# Side-chain requirements of a nanobody against a Burkholderiales pathogenicity locus protein

A surface built from short helices and their adjoining loops poses a mixed chemical problem. Small side chains offer little to grip, while exposed backbone groups need hydrogen-bond partners once a binder displaces their water. The site examined here is of this kind, and belongs to a Burkholderiales protein annotated as a pathogenicity locus, possibly represented by a single domain.

Target sequence: MPDLMSHASSTASPRFADAERRHLLKTPGLGPIVIERLEAAGISSMATLHRLGVETVVCALCTPGTNLAWRNRRNALQQALTSYLHRSGA

Starting nanobody (VHH): QVQLVESGGGLVQAGGSLRLSCAASGSLGFIILMGWYRQAPGKQRELVAAINQDGAIAYADSVKGRFTISRDNAKNTVYLQMNSLKPGDTAVYYCNLLQKARGSLSLYWGQGTQVTVSS

Here is the predicted structure of the unmutated complex.
């Protein structure tokens, strides 16, 4: 069977490295859907999350009518970023 | 290269109003978010309001009901209408812009505009 379907596929957006993905998933309040939304927006590393800032990222991902959830997600992402930086010796 | 120019700051008495504007120009790509932050002396910069490409809006609790963010997409400009101003609103107000261009995310900041609310 030729690989025509794989050749027609566009390159997927970059994804978090496995170690970073596992770190995010360990954080209460973060699940696969949040990670997928980050990746779809072009945020696929903890370094990028740190550079942009958690509040900017959360606001960028907000959907109309869901503003009430942004604080919980902001807190979860900030907790994940803070613990990641401690693990890396930052 | 993207430039952000804030305007509309100034001195106003408590209870008064100001309208800030932030115009983006230069090599604009797909604008994901524009927002307003503020920084008072000795404090960390904090979110005031932001609006994203889907029209979702976030406000800091301290400004809800008093401030309104809006945008004019044709002019690549975001506005902050500030009503019922209090001395605690005194700060330098910064605009920011997050865009995606050529697969890259870039975050830009303006130079800031001073807002001073006298009692």
């Amino acid at each position: 069977m030729p690989d025509l379907m794989s050749h027609a596929s566009s390159t997927a957006s970059p994804r978090f490295a496995d170690a970073e993905r596992r770190h995010l998933l360990k954080t209460p309040g973060l699940g696969p859907i949040v990670i997928e939304r980050l990746e779809a927006a072009g945020i696929s590393s903890m370094a990028t999350l740190h550079r942009l800032g958690v509040e900017t990222v959360v606001c960028a991902l907000c959907t109309p009518g869901t503003n009430l959830a942004w604080r919980n997600r902001r807190n979860a992402l900030q907790q994940a970023l803070t613990s990641y930086l401690h693990r890396s010796g930052a | 290269q993207v430039q952000l120019v804030e305007s509309g700051g100034g001195l106003v008495q408590a209870g008064g109003s100001l309208r800030l504007s932030c115009a983006a120009s230069g090599s604009l790509g797909f604008i994901i978010l524009m927002g307003w932050y503020r920084q008072a002396p000795g404090k960390q910069r904090e979110l005031v309001a932001a609006i994203n490409q889907d029209g979702a809006i976030a406000y800091a609790d301290s400004v809800k009901g008093r401030f309104t963010i809006s945008r004019d997409n044709a002019k690549n400009t975001v506005y902050l209408q500030m009503n019922s101003l209090k001395p605690g609103d005194t700060a330098v107000y910064y605009c920011n812009l997050l865009q995606k261009a050529r697969g890259s995310l870039s975050l830009y900041w303006g130079q800031g505009t001073q807002v001073t609310v006298s009692s």

All structures and outcomes described here are computed, and none is measured. Numbering is sequential along each chain and follows no antibody scheme. Target residues are labelled as such, and all others belong to the binder.

In the starting model, CDR1 lies against the helix carrying target Thr56, Cys59 and Ala60. CDR2 meets the end of that helix and the following loop, while CDR3 covers target Gly42, Ile43 and Leu52. From the framework, Tyr37 hydrogen-bonds to target Thr56, and Asp61 forms a salt bridge with target Arg71. Each step applies script-chosen mutations to the running best.

## The central helix and its flanks

Step 1 combines Leu33Ala in CDR1 with Leu98Phe in CDR3. Leu33 rests on target Thr56 and Cys59, and Leu98 on target Leu52 and Thr56. By the model's reckoning, the variant is a weaker binder than the running best, and it is dropped. Ala33 only grazes target Cys59, while Phe98 keeps the leucine's partners and adds target Ala60. Lost packing at position 33 is a plausible cause, though the ring may also fit poorly.

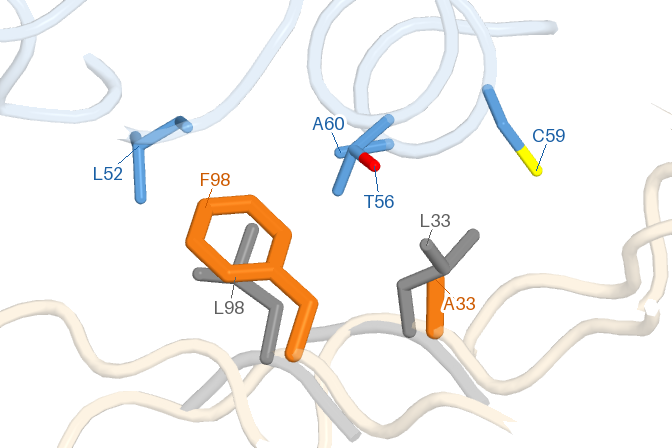
Leu33Ala and Leu98Phe, with old side chains in gray, new ones in orange, and target Leu52, Thr56, Cys59 and Ala60 in blue. Only one of the repeated predictions is pictured each time, with dashes for its possible hydrogen bonds; the discussion ignores those that don't recur across predictions.

Step 2 makes Asp54Thr and Ile57Leu in CDR2. Asp54 skims target Cys62 and Pro64, and the Ile57 backbone hydrogen-bonds to target Asn67. The variant is predicted to bind about as strongly as the running best, which stays in place. Thr54 remains peripheral, and Leu57 retains only faint contact with target Asn67, suggesting that the hydrogen bond contributes little.

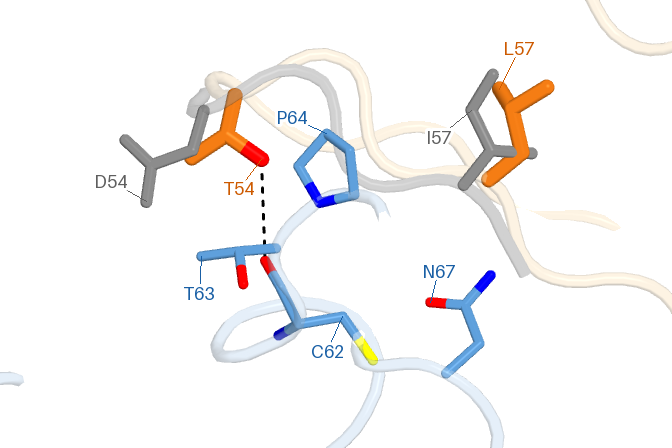
Asp54Thr and Ile57Leu beside target Cys62, Thr63, Pro64 and Asn67.

Step 3 pairs Leu98Phe with Leu105Glu in CDR3. Leu98 contacts target Leu52 and Thr56; Leu105 lies against target Gly42, Ile43 and Leu52, with its backbone bonded to target Arg51. According to the prediction, the pair makes the binder far worse at holding the target, and it is discarded. The model finds no reliable placement, so new contacts cannot be assigned. A carboxylate on a largely nonpolar patch may be costly to desolvate.

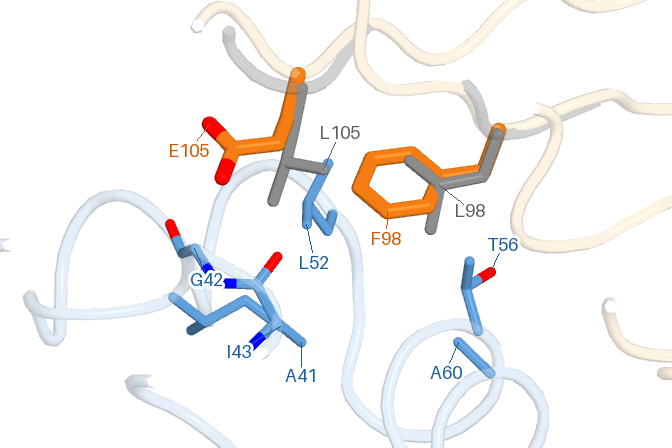
Leu98Phe and Leu105Glu laid onto the earlier pose, near target Gly42, Ile43, Leu52 and Thr56.

Step 4 introduces Asn52Ser in CDR2 and Asn96Ser in CDR3. Asn52 hydrogen-bonds to the backbone of target Cys59, Ala60 and Cys62, whereas Asn96 hardly reaches target Thr56. Predicted binding worsens sharply, and the starting design stands. The variant's position on the target is uncertain. Serine is probably too short to replace an amide that satisfies the backbone at a helix end, although Asn96Ser may contribute.

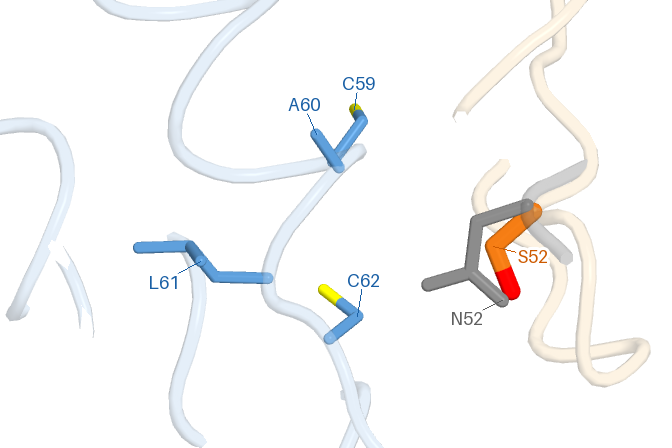
Asn52Ser laid onto the earlier pose, with target Cys59, Ala60, Leu61 and Cys62.

## CDR2 and the tip of CDR3

Step 5 makes Ala58Val in CDR2 and Ser104Glu in CDR3. Ala58 lightly touches target Cys59 and Asn67, and Ser104 has no persistent partner. The model rates this variant a stronger binder, and it becomes the running best. Val58 settles against target Cys59 and Trp70, while Glu104 also lacks a steady contact. Added hydrophobic packing is the likelier explanation, but the mutations are not tested separately.

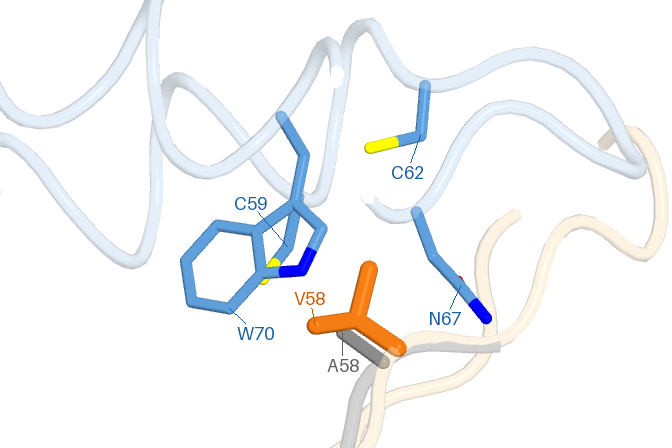
Ala58Val among target Cys59, Cys62, Asn67 and Trp70.

Step 6 joins Leu33Ile to Asn52Leu. Leu33 covers target Thr56 and Cys59, and Asn52 bonds to the target backbone at the helix end. The variant is computed to bind much less strongly than the running best and is set aside. No dependable pose emerges. Leucine is close to asparagine in size but its side chain cannot hydrogen-bond, which suggests that filling this space is insufficient.

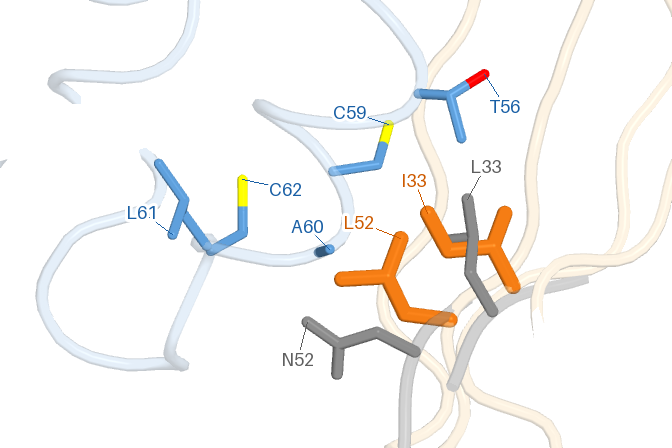
Leu33Ile and Asn52Leu with target Thr56, Cys59, Ala60 and Cys62.

Step 7 combines Asp54Met with Leu105Ala. Asp54 sits at the fringe of target Cys62 and Pro64, while Leu105 contacts target Gly42, Ile43, Arg51 and Leu52. In the prediction, the binder becomes better at holding the target, and both mutations are carried forward.

Met54 now leans on target Thr63. Ala105 gives up the leucine's wider contacts but stays against target Gly42, forming a backbone-to-backbone hydrogen bond. Ile32 and Lys100 gain packing with target Ala41, and Lys100 bonds to the backbone of target Ala40, although Leu47 loses a contact with target Trp70. The smaller side chain may let CDR3 seat closer, and the methionine may help independently.

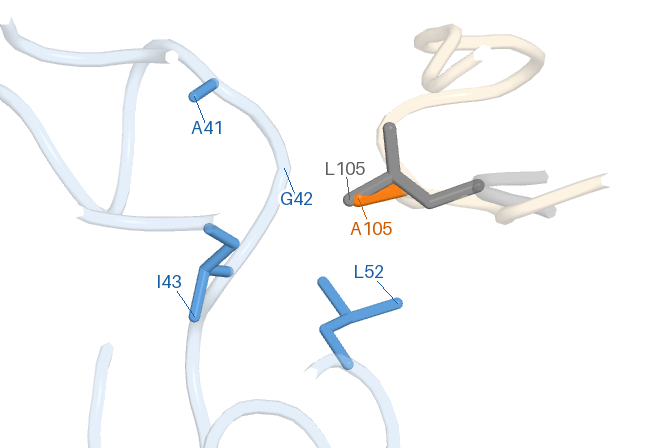
Leu105Ala beside target Ala41, Gly42, Ile43 and Leu52.

## The helix face and helix end

Step 8 makes Leu33Ile and Leu98Val. In the running best, Leu33 meets target Thr56 and Cys59, and Leu98 meets target Leu52. Modelled binding worsens, and neither mutation is kept. Ile33 adds target Ala60, but Val98 scarcely reaches target Leu52 and Thr56. Ile32 also loses target Ala41, and Asn52 its bond to target Ala60. Shorter reach at position 98, or displacement of neighbours by Ile33, could be responsible.

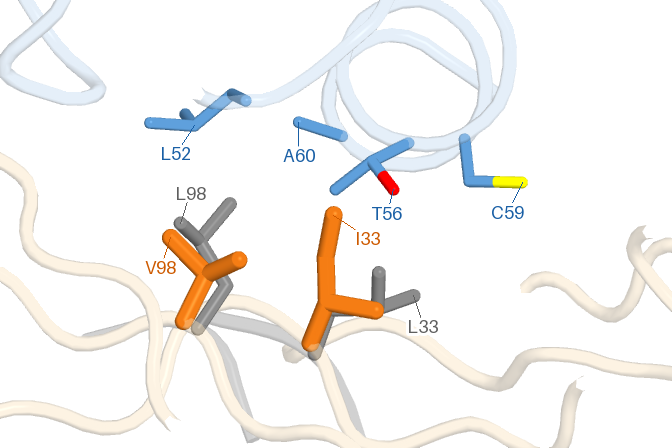
Leu33Ile and Leu98Val against target Leu52, Thr56, Cys59 and Ala60.

Step 9 introduces Gly103Ser and Leu107Arg in CDR3. Gly103 brushes target Pro14 and Gly42, and Leu107 rests against target Leu52. By the model's estimate, the variant is a far weaker binder than the running best, and it is dropped. It docks differently, with Arg107 against target Ala41 and Ser103 lacking a stable partner. Putting a charge into a leucine-to-leucine contact probably disfavors the original arrangement.

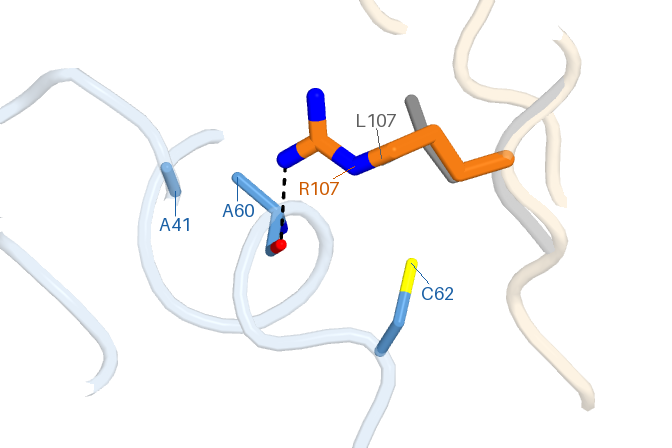
Leu107Arg with the old binder laid onto the new pose, showing target Ala41, Ala60 and Cys62.

Step 10 pairs Asn52Phe with Ala56Asn in CDR2. Asn52 bonds to the helix end, and Ala56 fits against target Cys62, Thr63 and Pro64. The variant is expected to bind far less strongly, so the running best is unchanged. In an altered pose, Phe52 lies on target Thr56, Cys59 and Ala60, while Asn56 contacts target Cys59 and bonds to its backbone. Added bulk and the missing amide at position 52 likely prevent CDR2 from seating as before.

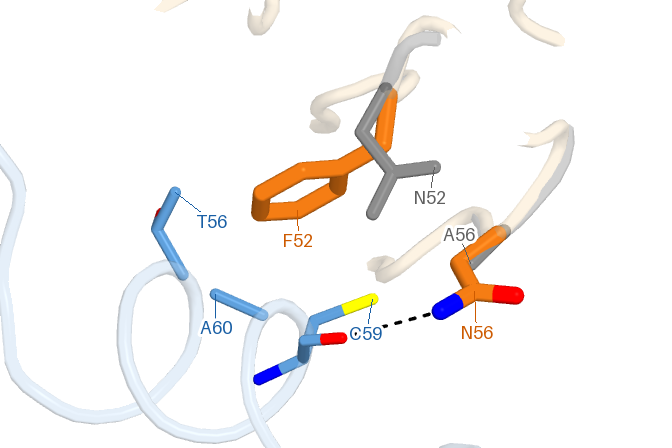
Asn52Phe and Ala56Asn with the old binder laid onto the new pose, showing target Thr56, Cys59 and Ala60.

## The borders of the site

Step 11 makes Ile32Leu in CDR1 and Lys100Val in CDR3. Ile32 touches target Ala41 and Ala60; Lys100 lies along target Ala41 and Gly42 and bonds to the backbone of target Ala40. According to the prediction, the binder is about as good at holding the target as before, and the pair is not adopted. Both new residues pack only against target Ala41. Leu33 and Asn52 gain packing with target Ala60, while Ala50 loses target Cys59. These shifts may offset one another, and the lysine's hydrogen bond appears dispensable.

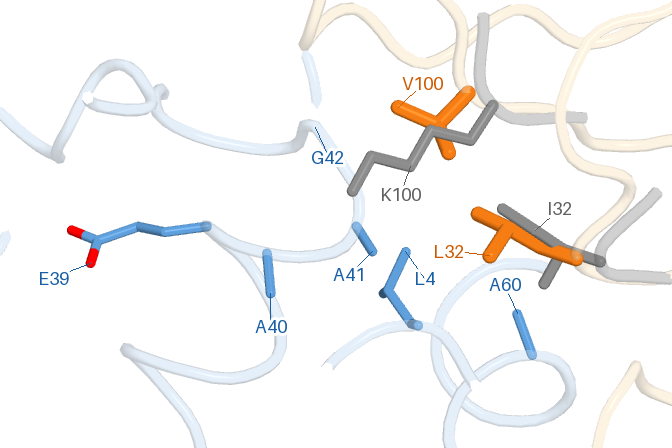
Ile32Leu and Lys100Val near target Ala40, Ala41, Gly42 and Ala60.

Step 12 combines Ala56Tyr with Leu107Ile. Ala56 faces target Cys62, Thr63 and Pro64, and Leu107 faces target Leu52. Computed binding worsens, and the variant is discarded. Tyr56 keeps the same partners, Ile107 adds target Thr56, and Leu33 exchanges target Thr56 for target Ala60. These contacts do not clearly explain the loss, though the large ring may crowd the loop.

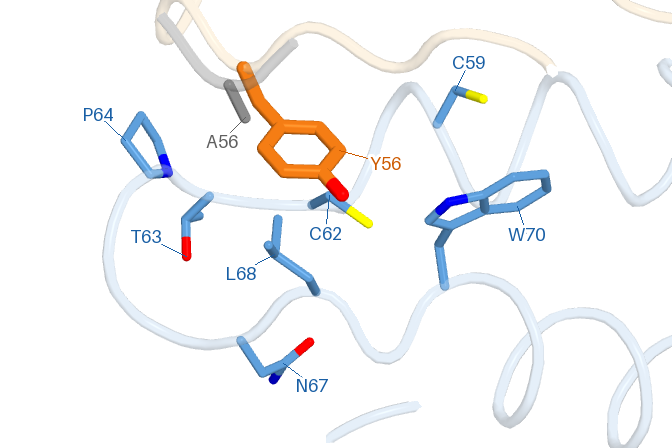
Ala56Tyr with target Cys62, Thr63, Pro64 and their neighbours.

Step 13 introduces Asn52Ser and Val58Ser. Asn52 bonds to the backbone of target Cys59, Ala60 and Cys62, and Val58 sits against target Cys59 and Trp70. The model judges the variant a much weaker binder than the running best, and it is not kept. Both serines make only marginal contact, Met54 leaves target Thr63, and the salt bridge from Asp61 to target Arg71 disappears. Removing polar anchoring and nonpolar packing together seems to loosen this whole side of the interface.

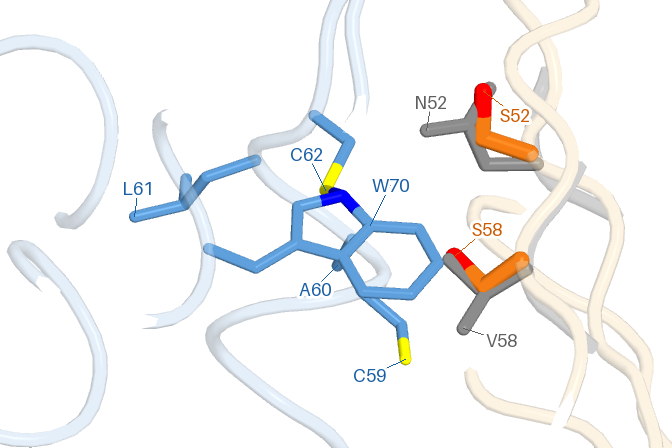
Asn52Ser and Val58Ser beside target Cys59, Ala60, Cys62 and Trp70.

## CDR1 and the neighbouring loops

Step 14 makes Ile32Leu and Leu33Val. Ile32 contacts target Ala41 and Ala60, and Leu33 contacts target Thr56 and Cys59. The variant is predicted to bind more strongly than the running best and replaces it.

Leu32 keeps target Ala41, while Val33 spans target Thr56, Cys59 and Ala60. Tyr37 gains a hydrogen bond to the backbone of target Thr56, Asn96 bonds to the same threonine, and Leu47 regains target Trp70. Asn52 loses its bond to target Ala60, and Leu98 its packing with target Leu52. Compact valine may let the helix approach nearby polar groups while retaining packing that alanine cannot supply, although Leu32 may share the credit.

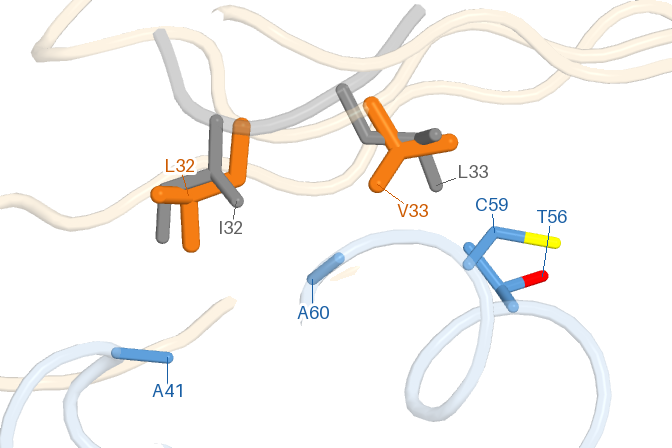
Ile32Leu and Leu33Val against target Ala41, Thr56, Cys59 and Ala60.

Step 15 pairs Gly103Leu with Ser106Tyr in CDR3. Gly103 has glancing contact with target Gly42, as Ser106 does with target Leu52. The prediction leaves the binder little better or worse at holding the target, and the running best stands. Leu103 reaches target Pro14, while Tyr106 stays marginal. Leu98 recovers target Leu52, and Lys100 loses target Gly42. Extra bulk at this edge apparently brings little net benefit.

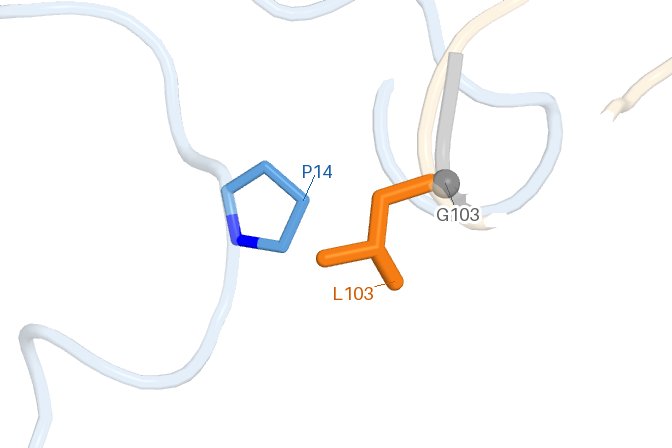
Gly103Leu beside target Pro14.

Step 16 makes Asn52Met and Ala56Gln. Asn52 bonds to the backbone of target Cys59 and Cys62, and Ala56 nestles against target Cys62, Thr63 and Pro64. Predicted binding worsens greatly, and the variant is dropped. Met52 touches both cysteines without hydrogen-bonding, and Gln56 only skims target Cys62. Leu32 gains target Ala60, but Val33 loses target Thr56, Tyr37 its bond to that residue's backbone, and Met54 its contact with target Thr63. Nonpolar contact again seems a poor substitute for the amide, and glutamine may be too long for position 56.

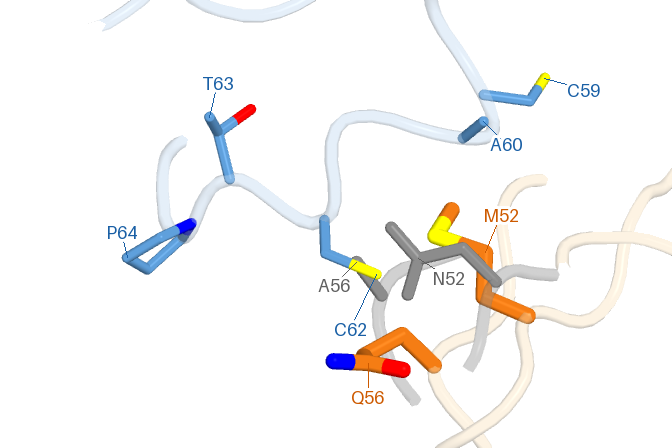
Asn52Met and Ala56Gln with target Cys59, Ala60, Cys62, Thr63 and Pro64.

## The assembled interface

The overall best design comes from step 14 and carries Ile32Leu, Leu33Val, Asp54Met, Ala58Val, Ser104Glu and Leu105Ala. It is predicted to bind far better than the starting nanobody, and its interface is modelled with confidence.

Final sequence: QVQLVESGGGLVQAGGSLRLSCAASGSLGFILVMGWYRQAPGKQRELVAAINQMGAIVYADSVKGRFTISRDNAKNTVYLQMNSLKPGDTAVYYCNLLQKARGEASLYWGQGTQVTVSS

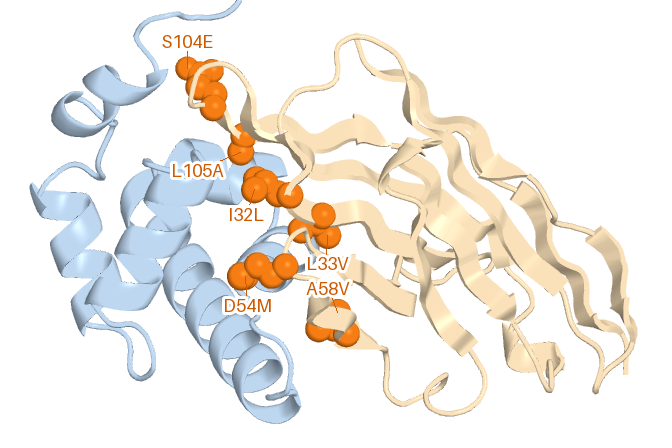
The final complex, with the target in pale blue, the binder in pale orange and side chains that differ from the start as orange spheres.

The predictions favor a polar anchor surrounded by compact nonpolar side chains, although paired mutations make each positional preference an inference. The anchor is Asn52, whose amide bonds to the backbone of target Cys59 and Cys62. Every variant with serine, leucine, phenylalanine or methionine there is predicted to bind far worse. Around it, the favored residues are valine at 33 on the central helix, alanine at 56 against the following loop, valine at 58 by target Cys59 and Trp70, and methionine at 54 on target Thr63.

In CDR3, the predictions favor leucines at 98 and 107 over the patch formed by target Leu52 and Thr56, and alanine at 105, where the backbone meets target Gly42. Tyr37 and Asn96 supply hydrogen bonds to target Thr56, and Asp61 pairs with target Arg71. Positions 57, 100, 103 and 106 appear more tolerant. The changes to avoid, on these predictions, are replacing Asn52, enlarging Ala56, cutting position 33 back to alanine or 58 to serine, and introducing glutamate at 105 or arginine at 107.